The target is the sulfur carrier subunit of molybdopterin synthase from the fungus Coemansia, or possibly one domain of it.

Target sequence: MVEFKALYFASARDAALGKQSEILQVAGKQPVTLAAAVECIKATYPKMEPVLTSAMVALNETYCDQDDMASTEVKDRDTVAIIPPVSGG

Starting binder, a minibinder of 91 residues: NISEFLKMVKKKFKELKKIEGNEKEFLKLAKKIIKEMKKELKKVAKEYGANSKEFQSIFSLIDDMEKYPDVEGIIFLFRFMIHMAKILAKQ

Predicted complex (target, then binder):
């Protein structure tokens, strides 16, 4: 079981019922992937799903391309940030 | 340029970290710093392509932290900017 911190910005914070951050756990066999962590977030907050279609996801301080999420390992105490795109300048 | 931006961000983040335990003063100082850095970041983004996902993410974080400031979110913003600036400076 891996414990990670989710950070929610902008519309992702709204989808997370106003929370800026929280600790979530992903059960299952190691290694836990970033894709699995994102699925955990979607299961926790159904309104997050449309936000994630256009949001950038960062593991710690590093942007993670959507294609790499299934092969990116999340370790205990990592941070997963949901960063929706800016809607206006 | 990006190297000068990186130096400025590192310096300002160090200043913020010194008062991290004082939320009121932290947010007050961060607001001033973010306003300054937004101007410099716009110049850098214009040179490096404002539509890159990294710059779009940073501007999204800046906009959110200006409207709804939060200590944890601001610390993440600075770490993210430093990481992005380091990558670009190595190019």
């Amino acid at each position: 079981m891996v414990e990670f911190k989710a950070l929610y910005f902008a519309s992702a914070r709204d989808a997370a019922l106003g929370k800026q951050s929280e600790i979530l756990q992903v059960a299952g066999k190691q290694p836990v992937t970033l894709a699995a962590a994102v699925e955990c977030i979607k299961a926790t907050y159904p309104k997050m799903e449309p936000v994630l279609t256009s949001a950038m996801v960062a593991l710690n301080e590093t942007y993670c391309d959507q294609d790499d999420m299934a092969s990116t390992e999340v370790k205990d105490r990592d941070t997963v940030a949901i960063i929706p795109p800016v809607s206006g300048g | 340029n990006i190297s000068e931006f990186l130096k400025m961000v590192k310096k300002k983040f160090k200043e913020l970290k010194k008062i991290e335990g004082n939320e009121k003063e932290f947010l007050k100082l961060a607001k001033k710093i973010i306003k300054e850095m937004k101007k410099e970041l716009k110049k850098v983004a214009k040179e490096y392509g404002a539509n890159s996902k990294e710059f779009q993410s940073i501007f999204s974080l800046i906009d959110d932290m200006e409207k709804y400031p939060d200590v944890e979110g601001i610390i993440f913003l600075f770490r993210f900017m430093i990481h992005m600036a380091k990558i670009l400076a190595k190019q």

The site centres on hydrophobic strand residues of the target, including L7, F9, M56, A81 and I83, bordered by charged K5, R13 and E61. The binder meets it with helices 3 and 4 and the loop between them. All structures and binding outcomes here are computational predictions, not measurements.

## Variant 1: position 76

Binder F76, in helix 4, rests against target L7, F9, A81 and I83. What does F to I at position 76 do?

Result: Predicted binding is weaker, and the starting design remains the running best. Isoleucine touches only target F9 and E61, probably lacking the breadth to cover the hydrophobic patch.

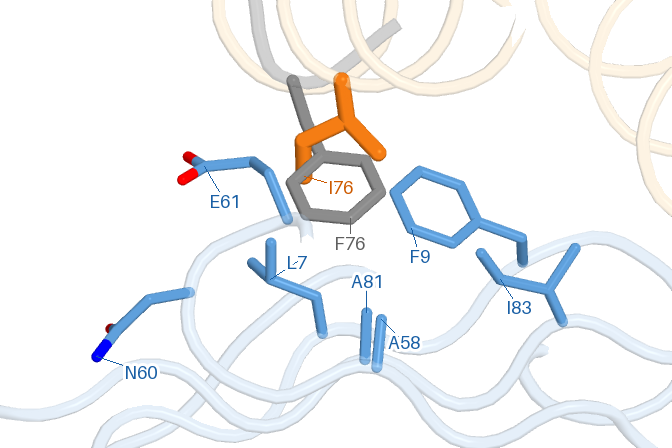
F to I at position 76, with the old side chain gray, the new one orange and target residues, including L7, F9, A81 and I83, blue. Only one of the repeated predictions is pictured each time, with dashes for its possible hydrogen bonds; only those that persist from model to model count as bonds in the text.

## Variant 2: positions 38 and 64

Binder D64, in helix 3, forms a salt bridge with target R13 and a hydrogen bond to the target's A10 backbone. Binder K38, in helix 2, has no steady target contact. What follows from K to Y at position 38 with D to K at position 64?

Result: The pair is predicted to diminish binding greatly and is dropped. The binder cannot be placed reliably. Lysine may repel target R13, though the two effects are not separated.

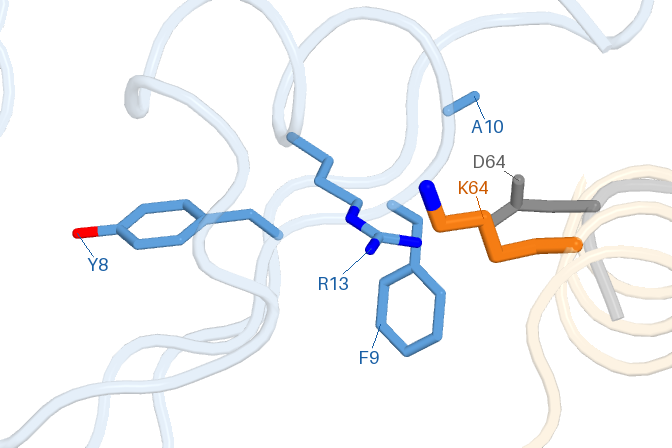
D to K at position 64, near target F9, A10 and R13.

## Variant 3: positions 53 and 61

In helix 3, binder K53 touches target M56 and Y63, while binder L61 touches target F9 and I83. How does K to Q at position 53 fare alongside L to V at position 61?

Result: The pair is predicted to be harmless but is not kept. Glutamine leaves target M56 and hydrogen bonds to Y63. Valine retains both hydrophobic partners, which may explain the tolerance.

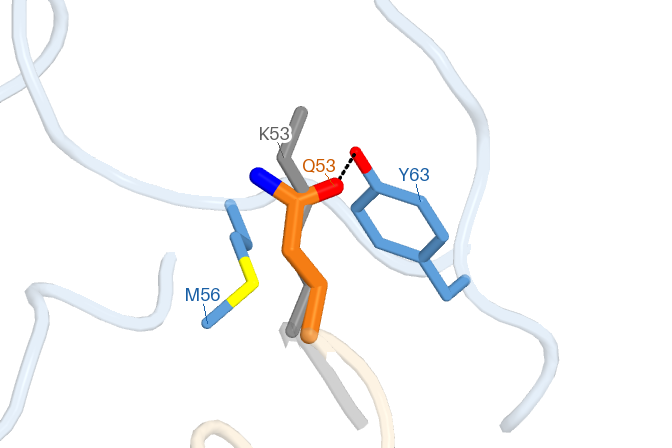
K to Q at position 53, with target M56 and Y63.

## Variant 4: position 87

Binder I87, in helix 4, makes no lasting target contact. What about I to K at position 87?

Result: This variant comes out ahead in the prediction and becomes the running best. Lysine makes no lasting contact either, although binder Q56 now touches target M56 and binder S60 touches target P85. The contacts offer no direct explanation.

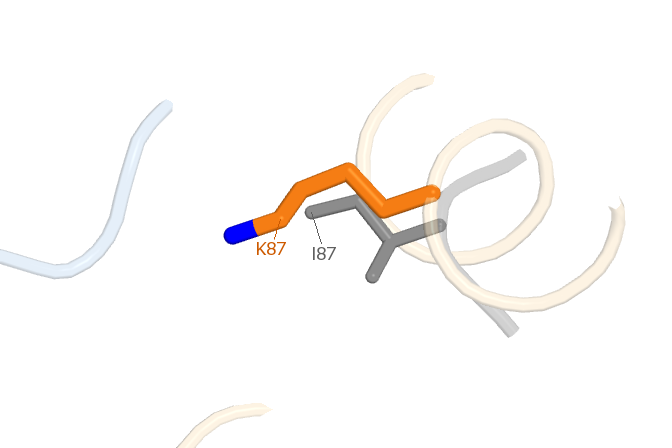
I to K at position 87, with no target residue close enough to draw.

## Variant 5: position 72

Binder E72, in helix 4, forms a salt bridge with target K5, touches L7 and hydrogen bonds to S21. What happens with E to L at position 72?

Result: The substitution is expected to reduce affinity and is discarded. Leucine only grazes target S21, and losing both polar interactions is the likely cost.

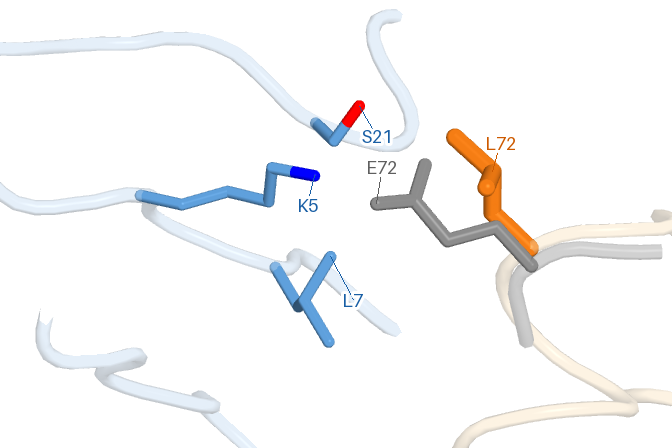
E to L at position 72, beside target K5, L7 and S21.

## Variant 6: positions 72 and 79

Binder E72 engages target K5, L7 and S21, and binder R79, further along helix 4, leans on target E61. What does E to A at position 72 do together with R to K at position 79?

Result: The pair comes out behind in the prediction and is dropped. Lysine still meets target E61, whereas alanine loses all steady contact, making position 72 the likelier cause.

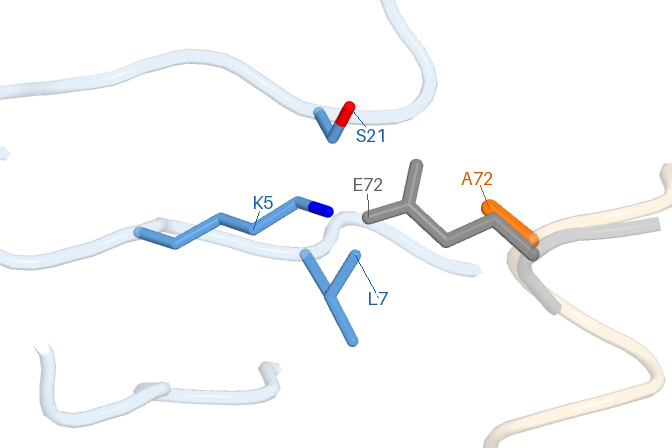
E to A at position 72, with target K5, L7 and S21.

## Variant 7: position 76

In the running best, binder F76 covers target L7, F9 and A81. How does F to V at position 76 fare?

Result: Predicted binding is much weaker, so phenylalanine stays. Valine reaches only target F9, and helix 3 contacts shift toward target P85 and V86. Like isoleucine, it seems too small to replace the ring.

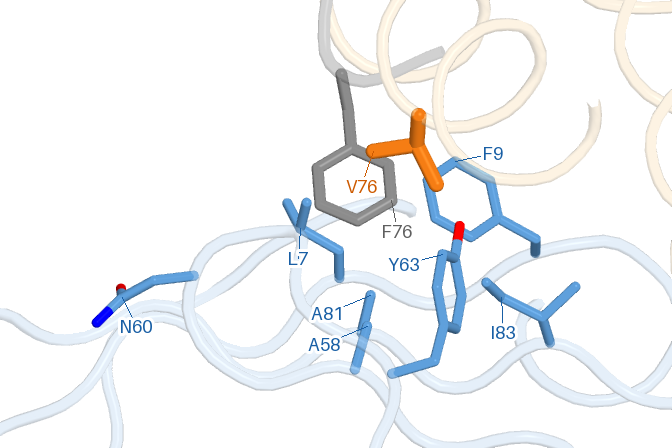
F to V at position 76, among target L7, F9, A81 and I83.

## Variant 8: position 61

Binder L61 sits against target F9 and I83. What comes of L to F at position 61?

Result: It is predicted to be very harmful and is discarded. The ring keeps both partners, but binder K53, Q56 and S57 each lose a contact, suggesting that the bulk displaces helix 3.

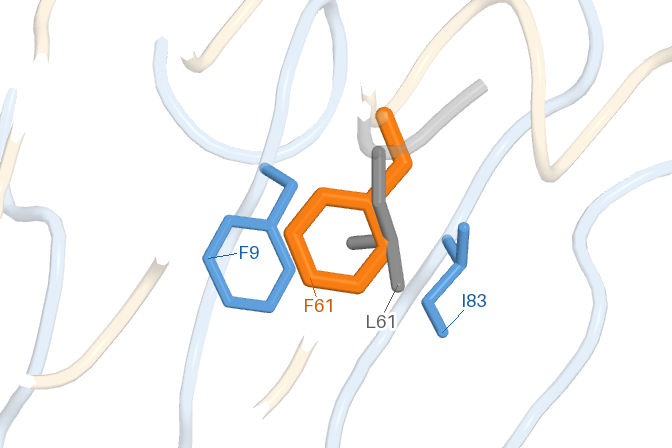
L to F at position 61, beside target F9 and I83.

## Variant 9: positions 59 and 70

Binder F59, in helix 3, brushes target V86, and binder D70, in the loop, touches target Q20. What happens with F to W at position 59 plus D to S at position 70?

Result: The pair is predicted to boost binding, and both substitutions join the running best. Serine hydrogen bonds to target Q20. Tryptophan still only brushes target V86, but binder S60 now bonds to that residue's backbone and binder D63 also touches it. Either substitution could be responsible.

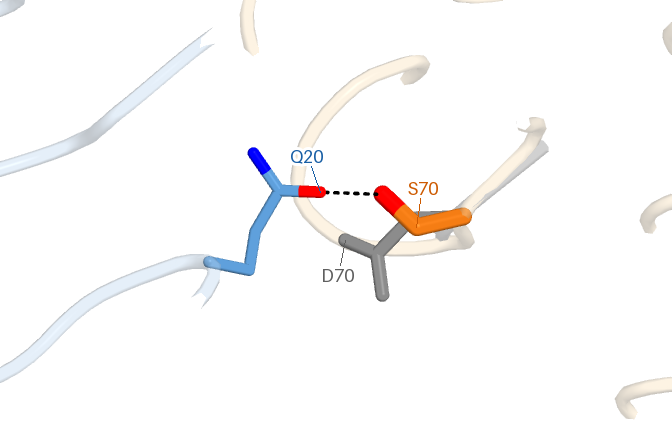
D to S at position 70, with target Q20.

## Variant 10: position 72

Binder E72 still pairs with target K5 and contacts L7 and S21. What about E to R at position 72?

Result: Predicted binding is weaker, and glutamate stays. Arginine preserves the contact with target L7 and the hydrogen bond to S21 but puts positive charge near K5, pointing to charge pairing as what matters.

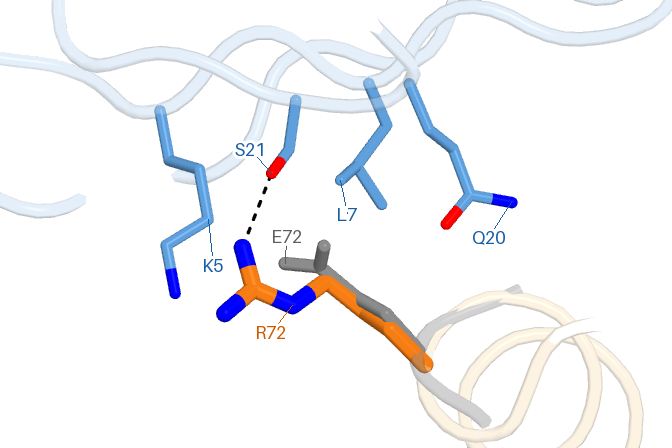
E to R at position 72, near target K5, L7, Q20 and S21.

## Variant 11: position 64

Binder D64 touches target F9 and A10, bonds to the A10 backbone and pairs with R13. What does D to E at position 64 do?

Result: It is expected to reduce affinity sharply and is dropped. Glutamate makes the same contacts, so these do not explain the loss. Its extra length may strain the geometry.

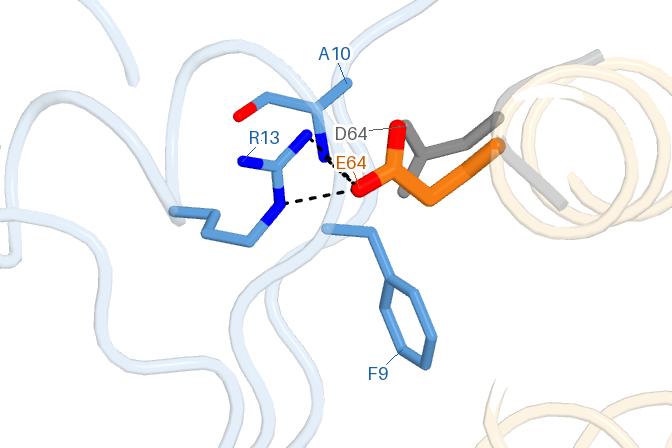
D to E at position 64, with target F9, A10 and R13.

## Variant 12: position 78

Binder F78, in helix 4, has no consistent target partner. How does F to M at position 78 fare?

Result: Predicted binding is about the same, and the running best stands. Methionine also stays off the interface, which probably explains why.

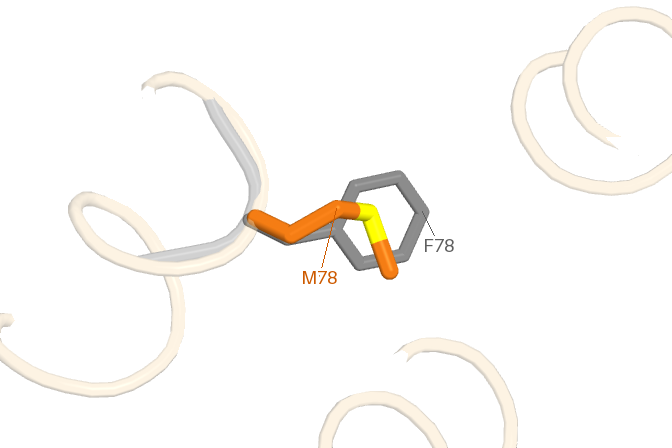
F to M at position 78, with no target residue in range.

## Variant 13: position 61

With binder L61 contacting target F9 and I83, what follows from L to T at position 61?

Result: The variant comes out behind in the prediction and is set aside. Threonine keeps target F9 but loses I83. Since similarly sized valine is tolerated in variant 3, the polar hydroxyl is the likely problem.

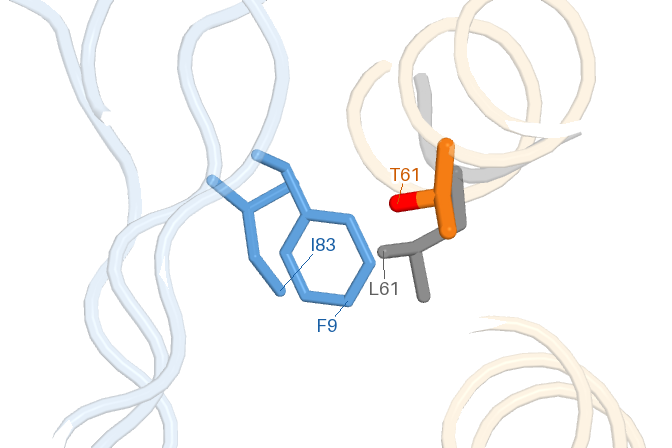
L to T at position 61, near target F9 and I83.

## Variant 14: position 57

Binder S57, in helix 3, lightly touches target M56, Y63 and I83. What happens with S to W at position 57?

Result: Tryptophan is predicted to diminish binding and is not kept. It lies against target M56, P84 and P85, but binder K53 and Q56 lose their contacts there. It may crowd out its neighbours.

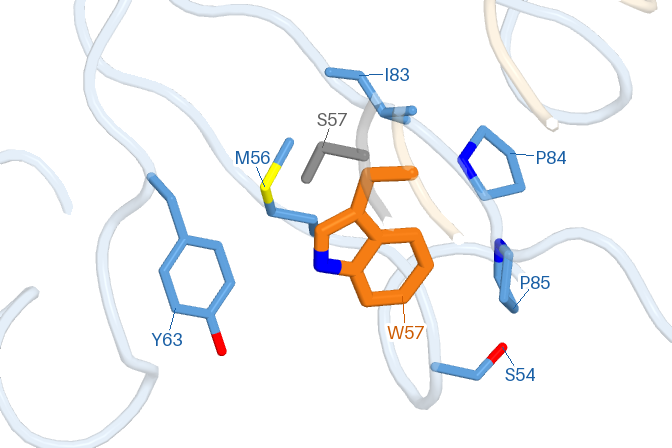
S to W at position 57, among target M56, Y63, I83, P84 and P85.

## Variant 15: position 83

Binder H83, in helix 4, touches target E61 and hydrogen bonds to its backbone. What comes of H to N at position 83?

Result: The substitution is expected to enhance affinity and enters the running best. Asparagine keeps the backbone bond and adds one to target T62, while binder F76 gains contact with target E61 and I83. The compact amide may fit this target loop better.

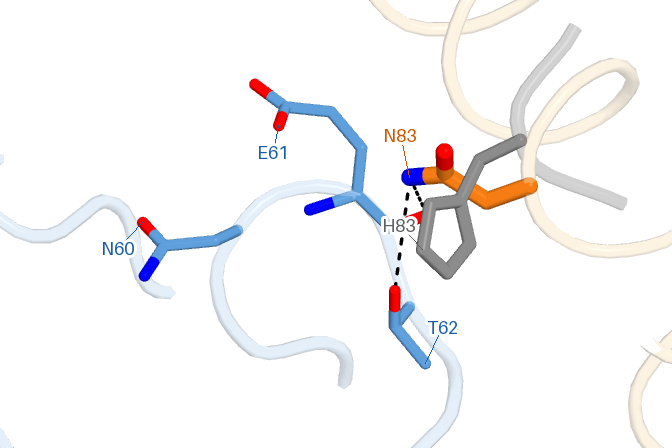
H to N at position 83, beside target N60, E61 and T62.

## Variant 16: position 79

Binder R79 lies against target E61. What does R to K at position 79 do alone?

Result: Lysine is predicted to be harmless, though it is not adopted. It preserves the charge and the contact, which supports attributing the loss in variant 6 to position 72.

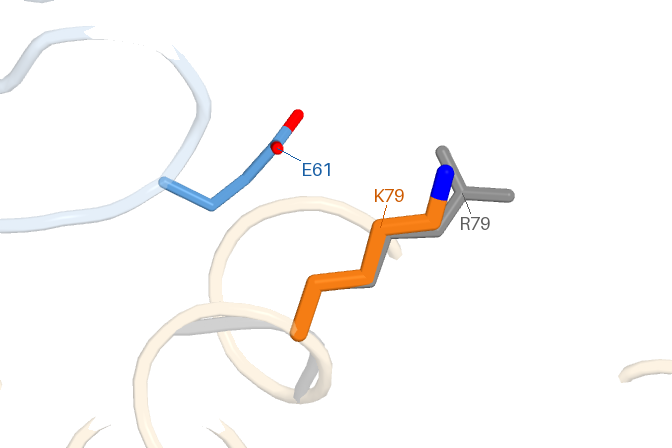
R to K at position 79, with target E61.

## Variant 17: positions 68 and 89

Binder Y68, in the loop, rests on target R13, while binder A89, in helix 4, has no steady target contact. What about Y to H at position 68 with A to I at position 89?

Result: Predicted binding hardly changes, and neither is kept. Histidine still meets target R13, suggesting that either ring serves, and isoleucine stays off the interface.

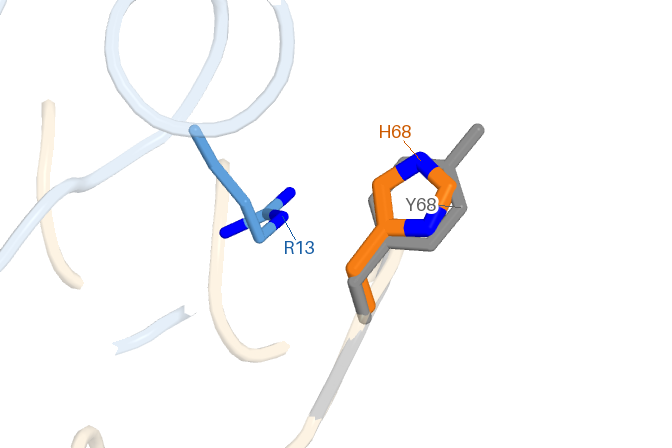
Y to H at position 68, beside target R13.

## What the predictions favor

The overall best is variant 15, whose predicted binding is far stronger than the starting design's, with a confidently modelled interface. It carries F to W at position 59, D to S at position 70, H to N at position 83 and I to K at position 87.

Final sequence: NISEFLKMVKKKFKELKKIEGNEKEFLKLAKKIIKEMKKELKKVAKEYGANSKEFQSIWSLIDDMEKYPSVEGIIFLFRFMINMAKKLAKQ

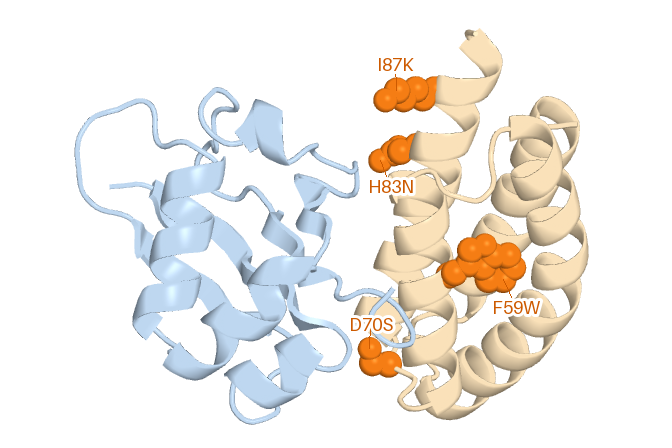
The final complex, with the target pale blue, the binder pale orange and side chains that differ from the start as orange spheres.

Over the target's hydrophobic centre, the predictions favor a broad aromatic ring at binder position 76 and a modest aliphatic side chain at 61. At the rim, they favor charges complementary to the target's: aspartate specifically at binder position 64, facing target R13, and glutamate at 72, facing target K5.

They also favor binder N83 for hydrogen bonding to target E61 and T62, binder W59 and S70 as a pair, and binder K87 for reasons that remain unclear. Binder positions 53, 68, 78, 79 and 89 appear to tolerate the substitutions tried.

The predictions argue against smaller aliphatic residues at binder position 76, an aromatic or polar residue at 61, tryptophan at 57, a longer side chain at 64, and removing or reversing the charge at 72.